# Mutating a helical minibinder against a bacterial DUF433 protein

The target was a bacterial DUF433 domain-containing protein, and the sequence used may represent only one domain of it.

Target sequence: MSLTTGLLNRITQTPGQCGGRPCIRGMRIRATDILEMLAENVSVTEILEDFPDLELADIQACLLFAARRTDFPNCSNDKNSINSTSPSASCRSA

The site combined an acidic helical surface (D33, E36, E40 and D50, around M37) with loops carrying the basic R21, R28 and R30 and the nonpolar C18, I29 and F51. The binder was an 88-residue miniprotein.

Starting binder sequence: NERARILQALREMLEDIIYDLGALIEIIRDLARSGESEEEIRRKTAPQRKLIRWQIGFFIRQLHRAGVNSPEAQRLIRELREIVEILQ

The binder's first helix faced the loops through D16, Y19, D20 and I27. Its second helix contributed Q48, K50, L51, W54, Q55, F58, R61 and R65, mostly along the acidic surface. All structures and binding outcomes here were computed, and none was measured experimentally. Each design was made from and compared with the reference, meaning the best design up to that point.

## Design 1: K50->R + Q55->E

With K50->R + Q55->E, predicted binding was much weaker. In the reference, binder K50 formed a salt bridge with target D50 and lay against target F51, while binder Q55 hydrogen-bonded to target D33. The variant could not be placed reliably on the target. Arginine preserved the positive charge, but glutamate would put an acid beside D33, making repulsion a plausible cause.

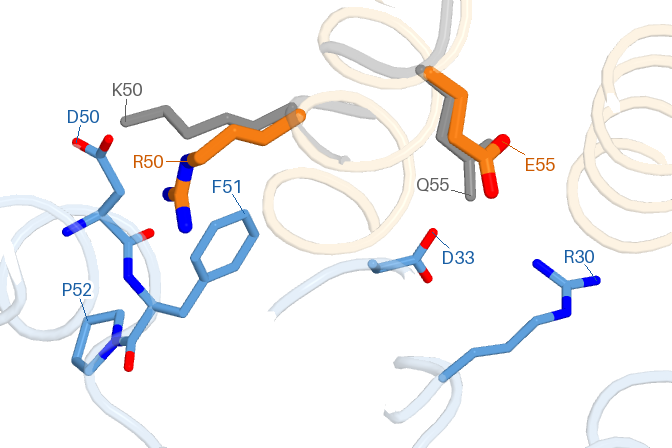
K50->R + Q55->E overlaid on the reference pose near target D33, D50 and F51, with old side chains gray, new ones orange and target residues blue. Each close-up shows one of several predicted models, with close polar atoms joined by dashes; the text follows the consensus of the predictions, so the two can differ.

## Design 2: Y19->Q + P47->Y

Predicted affinity fell with Y19->Q + P47->Y. Binder Y19 had rested on target C18 and G19, where glutamine found no lasting contact. At binder position 47, proline had only grazed target F51, whereas tyrosine packed against both M27 and F51. Binder D16 also gained a salt bridge to target R30. Losing the aromatic ring at 19 may have outweighed these additions.

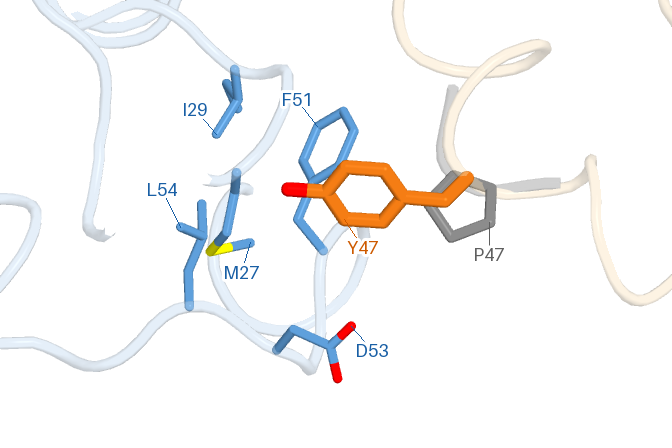
P47->Y beside target M27, I29 and F51.

## Design 3: K50->L + R61->F

The pair K50->L + R61->F was predicted to be highly deleterious. Binder K50 and R61 had formed salt bridges with target D50 and E40, respectively, and no credible complex emerged without them. Leucine and phenylalanine cannot pair with carboxylates, so the loss of positive charge along this acidic surface was a likely explanation.

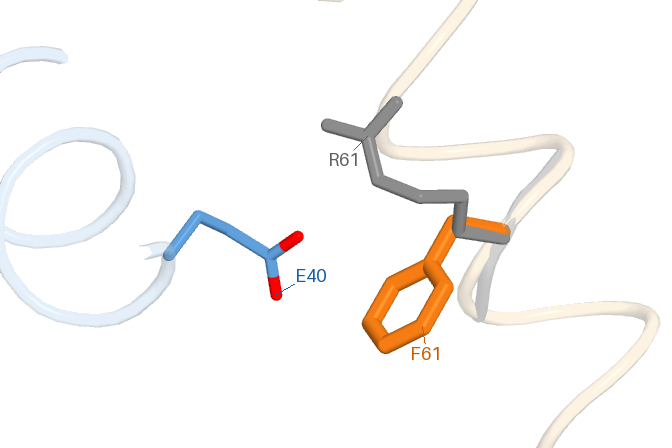
R61->F superimposed on the reference pose, next to target E40.

## Design 4: Y19->K + K50->I

Y19->K + K50->I made predicted binding far weaker, leaving the binder's position uncertain. Lysine replaced the ring that had covered target C18 and G19, and isoleucine removed the charge that had paired with target D50. Since the mutations affected separate parts of the interface, either or both could have been responsible.

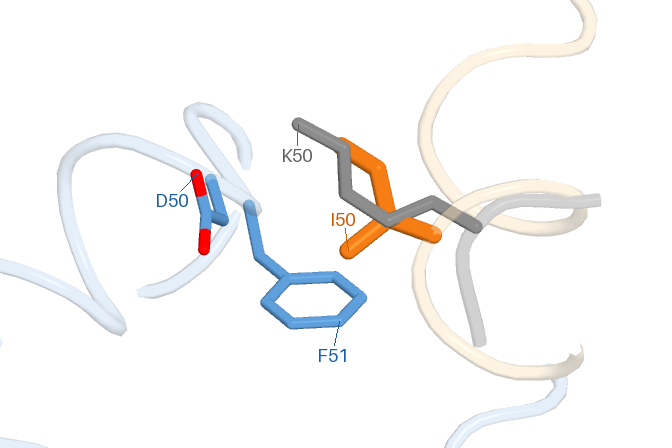
K50->I with target D50 and F51.

## Design 5: K50->M + W54->F

Predicted affinity dropped sharply for K50->M + W54->F. Binder W54 had spread across target E36, M37 and E40, a surface that phenylalanine would cover with a smaller ring. Methionine could imitate the long aliphatic part of binder K50, but not its salt bridge to target D50. No dependable pose remained to show which loss mattered more.

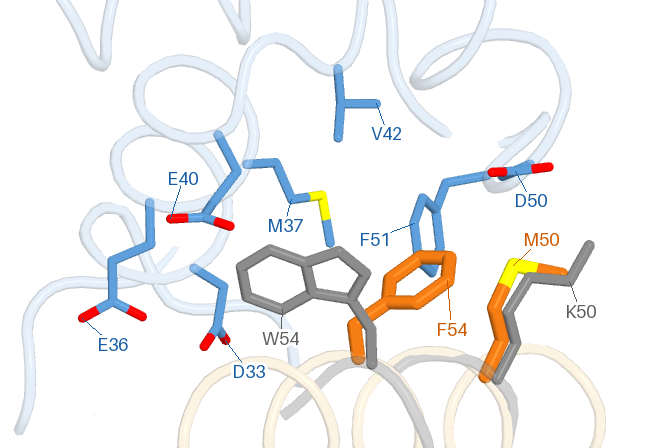
K50->M + W54->F laid onto the reference pose, among target E36, M37, E40, D50 and F51.

## Design 6: Q48->E + W54->Y

The combination Q48->E + W54->Y was predicted to be harmful. Binder Q48 had leaned on target R28, yet glutamate made no steady contact despite its complementary charge. Binder Y54 kept tryptophan's contact with target M37 but left E36 and E40, packing instead on V42, D50 and F51 and hydrogen-bonding to E46 and D50. Binder D20 also came close to the like-charged target D33. The new hydrogen bonds apparently did not compensate for the other changes.

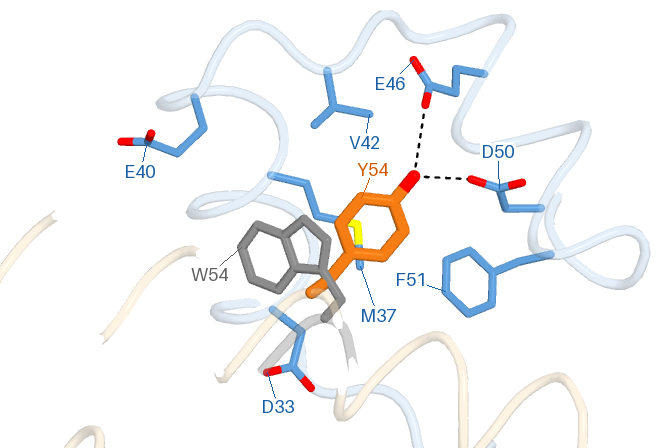
W54->Y surrounded by target M37, V42, E46, D50 and F51.

## Design 7: D16->E + Q48->E

For D16->E + Q48->E, predicted binding was substantially weaker. Binder D16 had formed a salt bridge with target R21 and packed on R30, while binder Q48 had touched target R28. Both glutamates seemed chemically suited to these arginines, yet the model settled on no trustworthy arrangement. The earlier contacts offered no clear explanation for so large a decline.

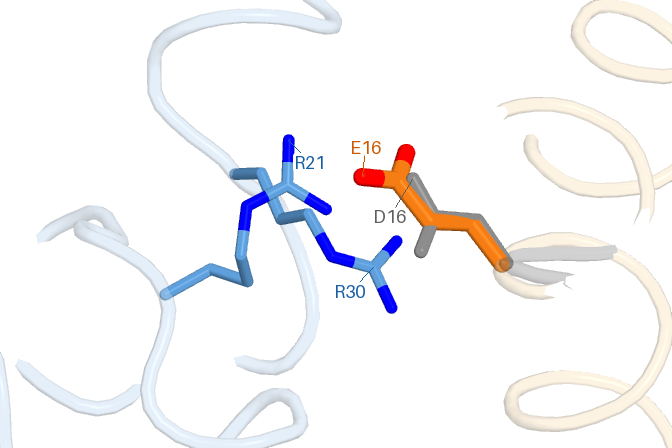
D16->E overlaid on the reference pose beside target R21 and R30.

## Design 8: Q48->W + R61->H

Q48->W + R61->H was predicted to be very harmful, and the binding mode became uncertain. Tryptophan can stack on arginine, but it may have been too bulky for the spot where binder Q48 met target R28. Histidine, shorter than arginine and mostly uncharged at neutral pH, was unlikely to preserve binder R61's salt bridge to target E40.

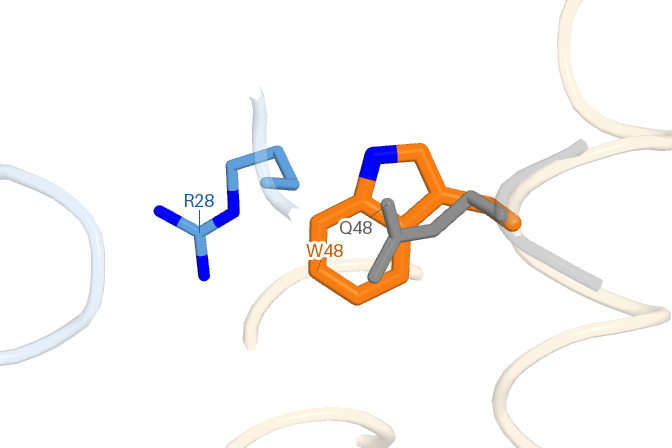
Q48->W next to target R28.

## Design 9: Q55->K + F58->T

A steep fall in predicted affinity followed Q55->K + F58->T. Binder Q55 had hydrogen-bonded to target D33, and binder F58 had packed along target E36 and E40. Lysine might have paired with D33, though it would also bring positive charge near target R30, and threonine offered much less packing surface than phenylalanine. Without a reliable complex, these remained possibilities.

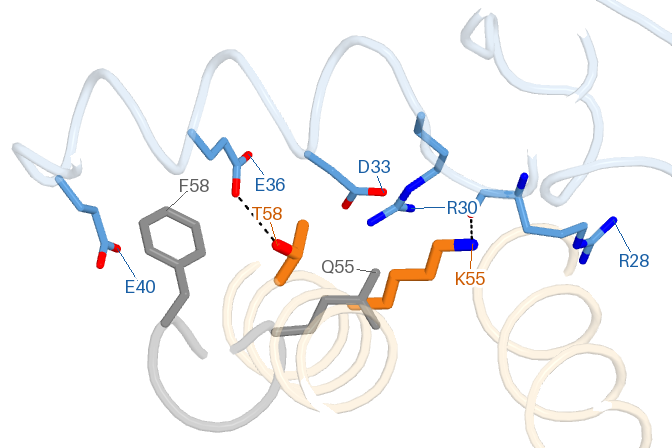
Q55->K + F58->T with target R30, D33, E36 and E40.

## Design 10: Q55->D + Q62->R

Predicted binding was far weaker with Q55->D + Q62->R, which gave no convincing pose. Binder Q62 had only brushed target E40, so an arginine there seemed compatible. Aspartate at binder position 55, however, removed the amide that had hydrogen-bonded to target D33. Glutamate and lysine there had also accompanied large declines, suggesting a preference for the neutral amide, although each came with another mutation.

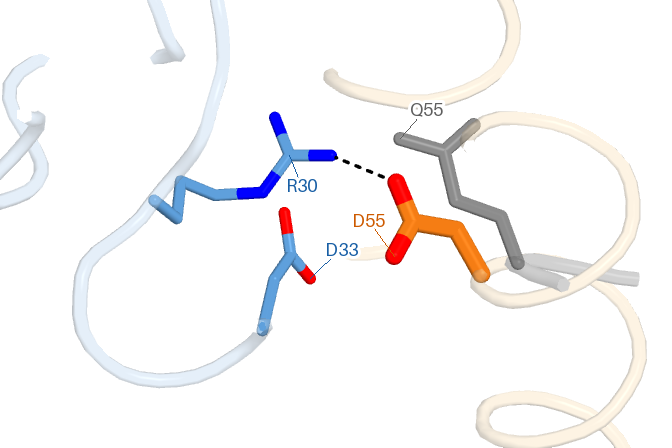
Q55->D near target R30 and D33.

## Design 11: L51->I + F58->Y

L51->I + F58->Y was predicted to be strongly deleterious. Binder L51 had nestled among target I29, D33 and F51, with binder F58 against target E36 and E40. Both substitutions were conservative, yet the variant could not be positioned with confidence. Isoleucine's branch near the backbone may have spoiled a close fit, or tyrosine's hydroxyl may have been hard to accommodate.

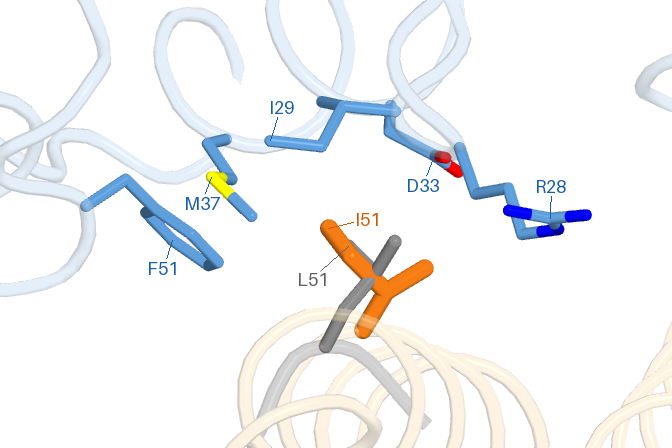
L51->I among target I29, D33 and F51.

## Design 12: L51->K + Q55->Y

With L51->K + Q55->Y, predicted affinity fell a long way. Lysine would introduce a charge where binder L51 had packed against nonpolar target I29 and F51, and tyrosine would put a large ring where binder Q55 had hydrogen-bonded to target D33. No well-defined complex resulted, possibly because these positions, a helical turn apart, both needed a precise fit around D33.

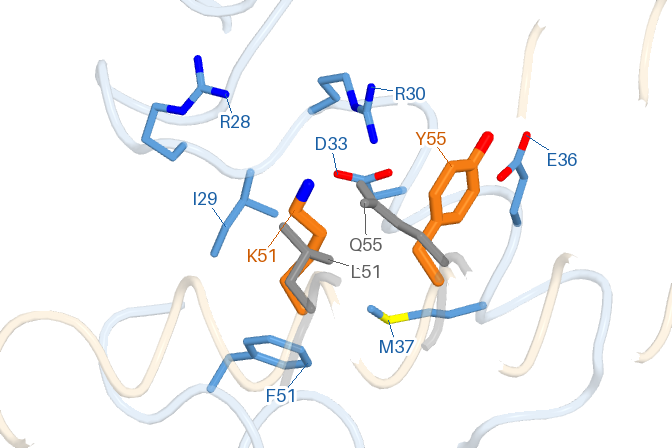
L51->K + Q55->Y facing target I29, R30, D33 and F51.

## Design 13: E12->M + P47->Q

Predicted affinity rose with E12->M + P47->Q. Neither glutamate nor methionine at binder position 12 made steady contact with the target. At binder position 47, proline's glancing contact with target F51 gave way to a glutamine that packed on F51 and D53 and hydrogen-bonded to both the side chain and backbone of D53. Binder D20 sat near target D33, an unfavorable pairing that was evidently tolerated.

The new contacts suggested Q47 as the source of the gain, and removing a proline may also have steadied the helix, but an indirect effect of M12 could not be excluded. Both mutations were carried into the new reference.

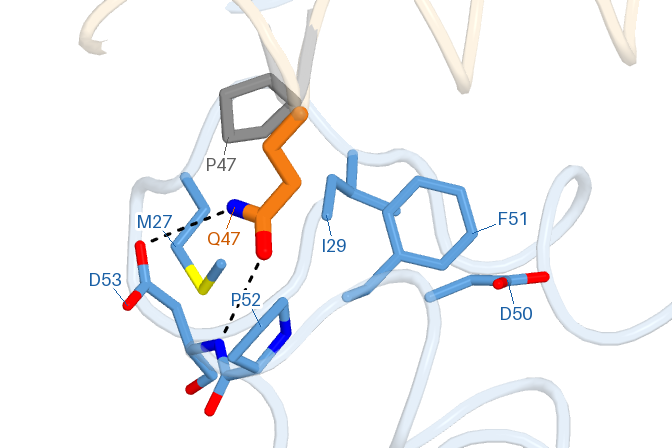
P47->Q alongside target F51, P52 and D53.

## Design 14: D16->Y + Q48->D

With D16->Y + Q48->D, predicted binding was stronger. In the reference, binder D16 formed salt bridges with target R21 and R30. Tyrosine gave these up and packed against C18, R21 and R30, plausibly because an aromatic ring sits well against arginine side chains. Binder Q48 had only skimmed target R28 in this reference, whereas D48 formed a salt bridge with it. Glutamate had not done so in design 6, perhaps reflecting its extra length or the different accompanying mutations.

Elsewhere, binder D20 lost both its salt bridge to target R30 and its proximity to target D33, and binder Q47 lost its hydrogen bond to the target D53 backbone. Neither mutation could be credited alone. Both were kept, and this design became the reference.

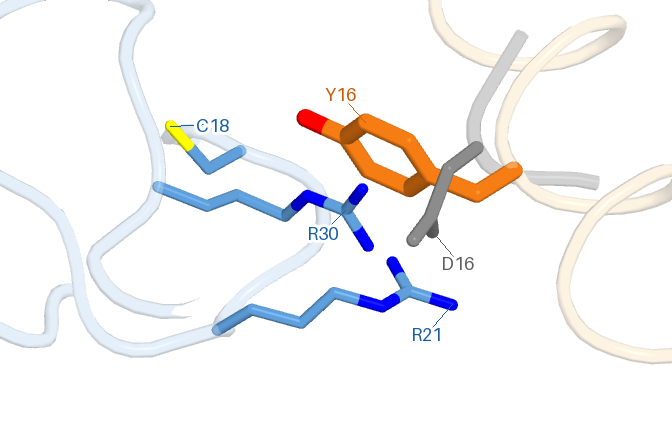
D16->Y with target C18, R21 and R30.

## Design 15: L51->N + F58->K

L51->N + F58->K was predicted to be severely harmful, with no reliable placement of the binder. Asparagine put a polar group where leucine had met target I29, D33 and F51. Lysine offered a charge complementary to target E36 and E40 but removed the ring that had packed on them. Any electrostatic benefit was presumably too small to offset the lost packing.

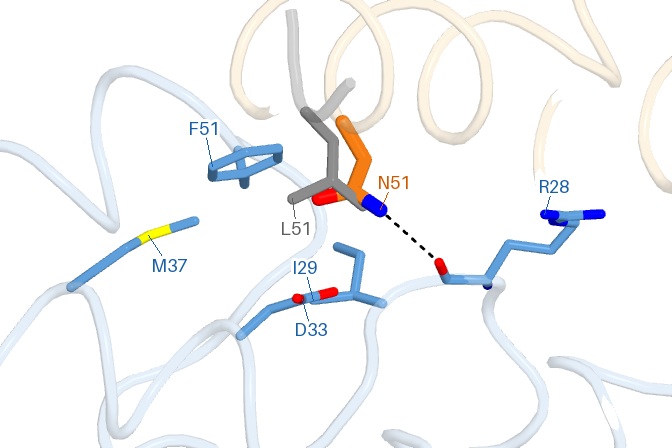
L51->N near target I29, D33 and F51.

## Design 16: I27->Q + W54->F

Predicted binding was weaker for I27->Q + W54->F. Binder I27 had packed on target R28, which glutamine only grazed, although binder D48 now packed on that arginine. Binder F54 touched the same target residues as tryptophan: E36, M37 and E40. The decline could have come from looser packing at 27, the smaller ring at 54, or both. Because phenylalanine allowed a defined complex here, K50->M became the likelier culprit in design 5, though the references differed.

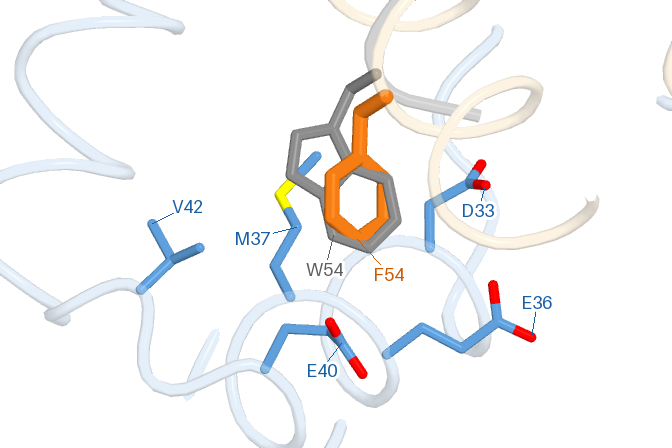
W54->F against target E36, M37 and E40.

## Design 17: L51->V + R61->Q

Predicted affinity fell markedly with L51->V + R61->Q, and the pose became uncertain. Valine would reach less far than leucine toward target I29, D33 and F51, while glutamine could not reproduce binder R61's salt bridge to target E40. Both mutations fitted the earlier pattern at these positions, but their effects could not be separated.

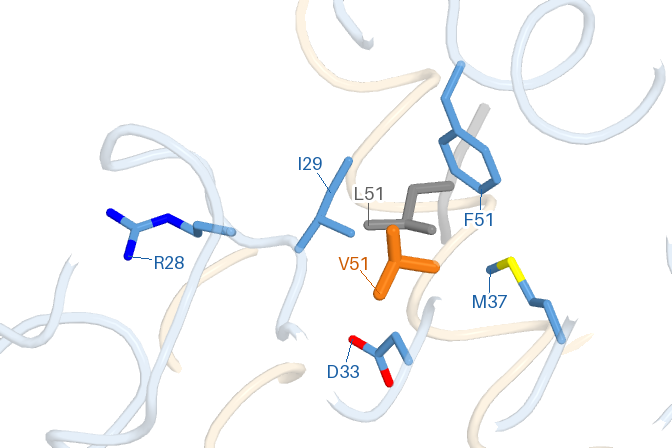
L51->V beside target I29, D33 and F51.

## The resulting design

Design 14 was the best overall, carrying E12->M + D16->Y + P47->Q + Q48->D. Its predicted binding was much stronger than that of the starting binder, and its interface was modelled with confidence.

Final binder sequence: NERARILQALRMMLEYIIYDLGALIEIIRDLARSGESEEEIRRKTAQDRKLIRWQIGFFIRQLHRAGVNSPEAQRLIRELREIVEILQ

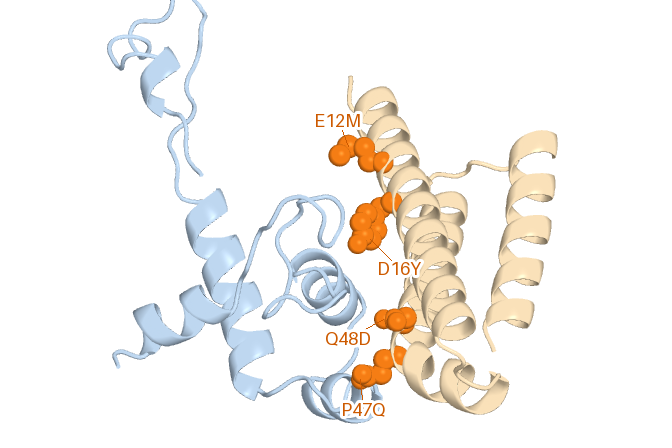
The whole final complex, with the target pale blue, the binder pale orange and side chains that differ from the start as orange spheres.

## What this target wants from a binder

All mutations were made in pairs, so preferences at single positions remain inferences. The predictions favored keeping the core of the binder's second helix. L51 supplied a well-fitting nonpolar side chain against target I29 and F51, and Q55 a neutral hydrogen-bonding partner for target D33. W54 and F58 laid aromatic rings over the target's E36, M37 and E40 patch. Positive charges flanked this core, with binder K50 pairing with target D50, and binder R61 and R65 with target E40.

Along the target's loops, the predictions favored aromatic binder residues: Y16 against target C18, R21 and R30, and Y19 against target C18 and G19, with a hydrogen bond to the G19 backbone. Target R28 was best served by the nonpolar binder I27 and the short, acidic binder D48. Binder Q47 packed on target F51 and P52 in the final model, while M12 had no evident interface role.

The predictions argued against removing the positive charge at binder positions 50 or 61, placing an acid opposite target D33, or shrinking the aromatic side chains. Every design that altered binder K50, L51, Q55, F58 or R61 had far weaker predicted binding, even when the substitution was conservative. The predicted gains came from designs that left this core intact and changed positions around it.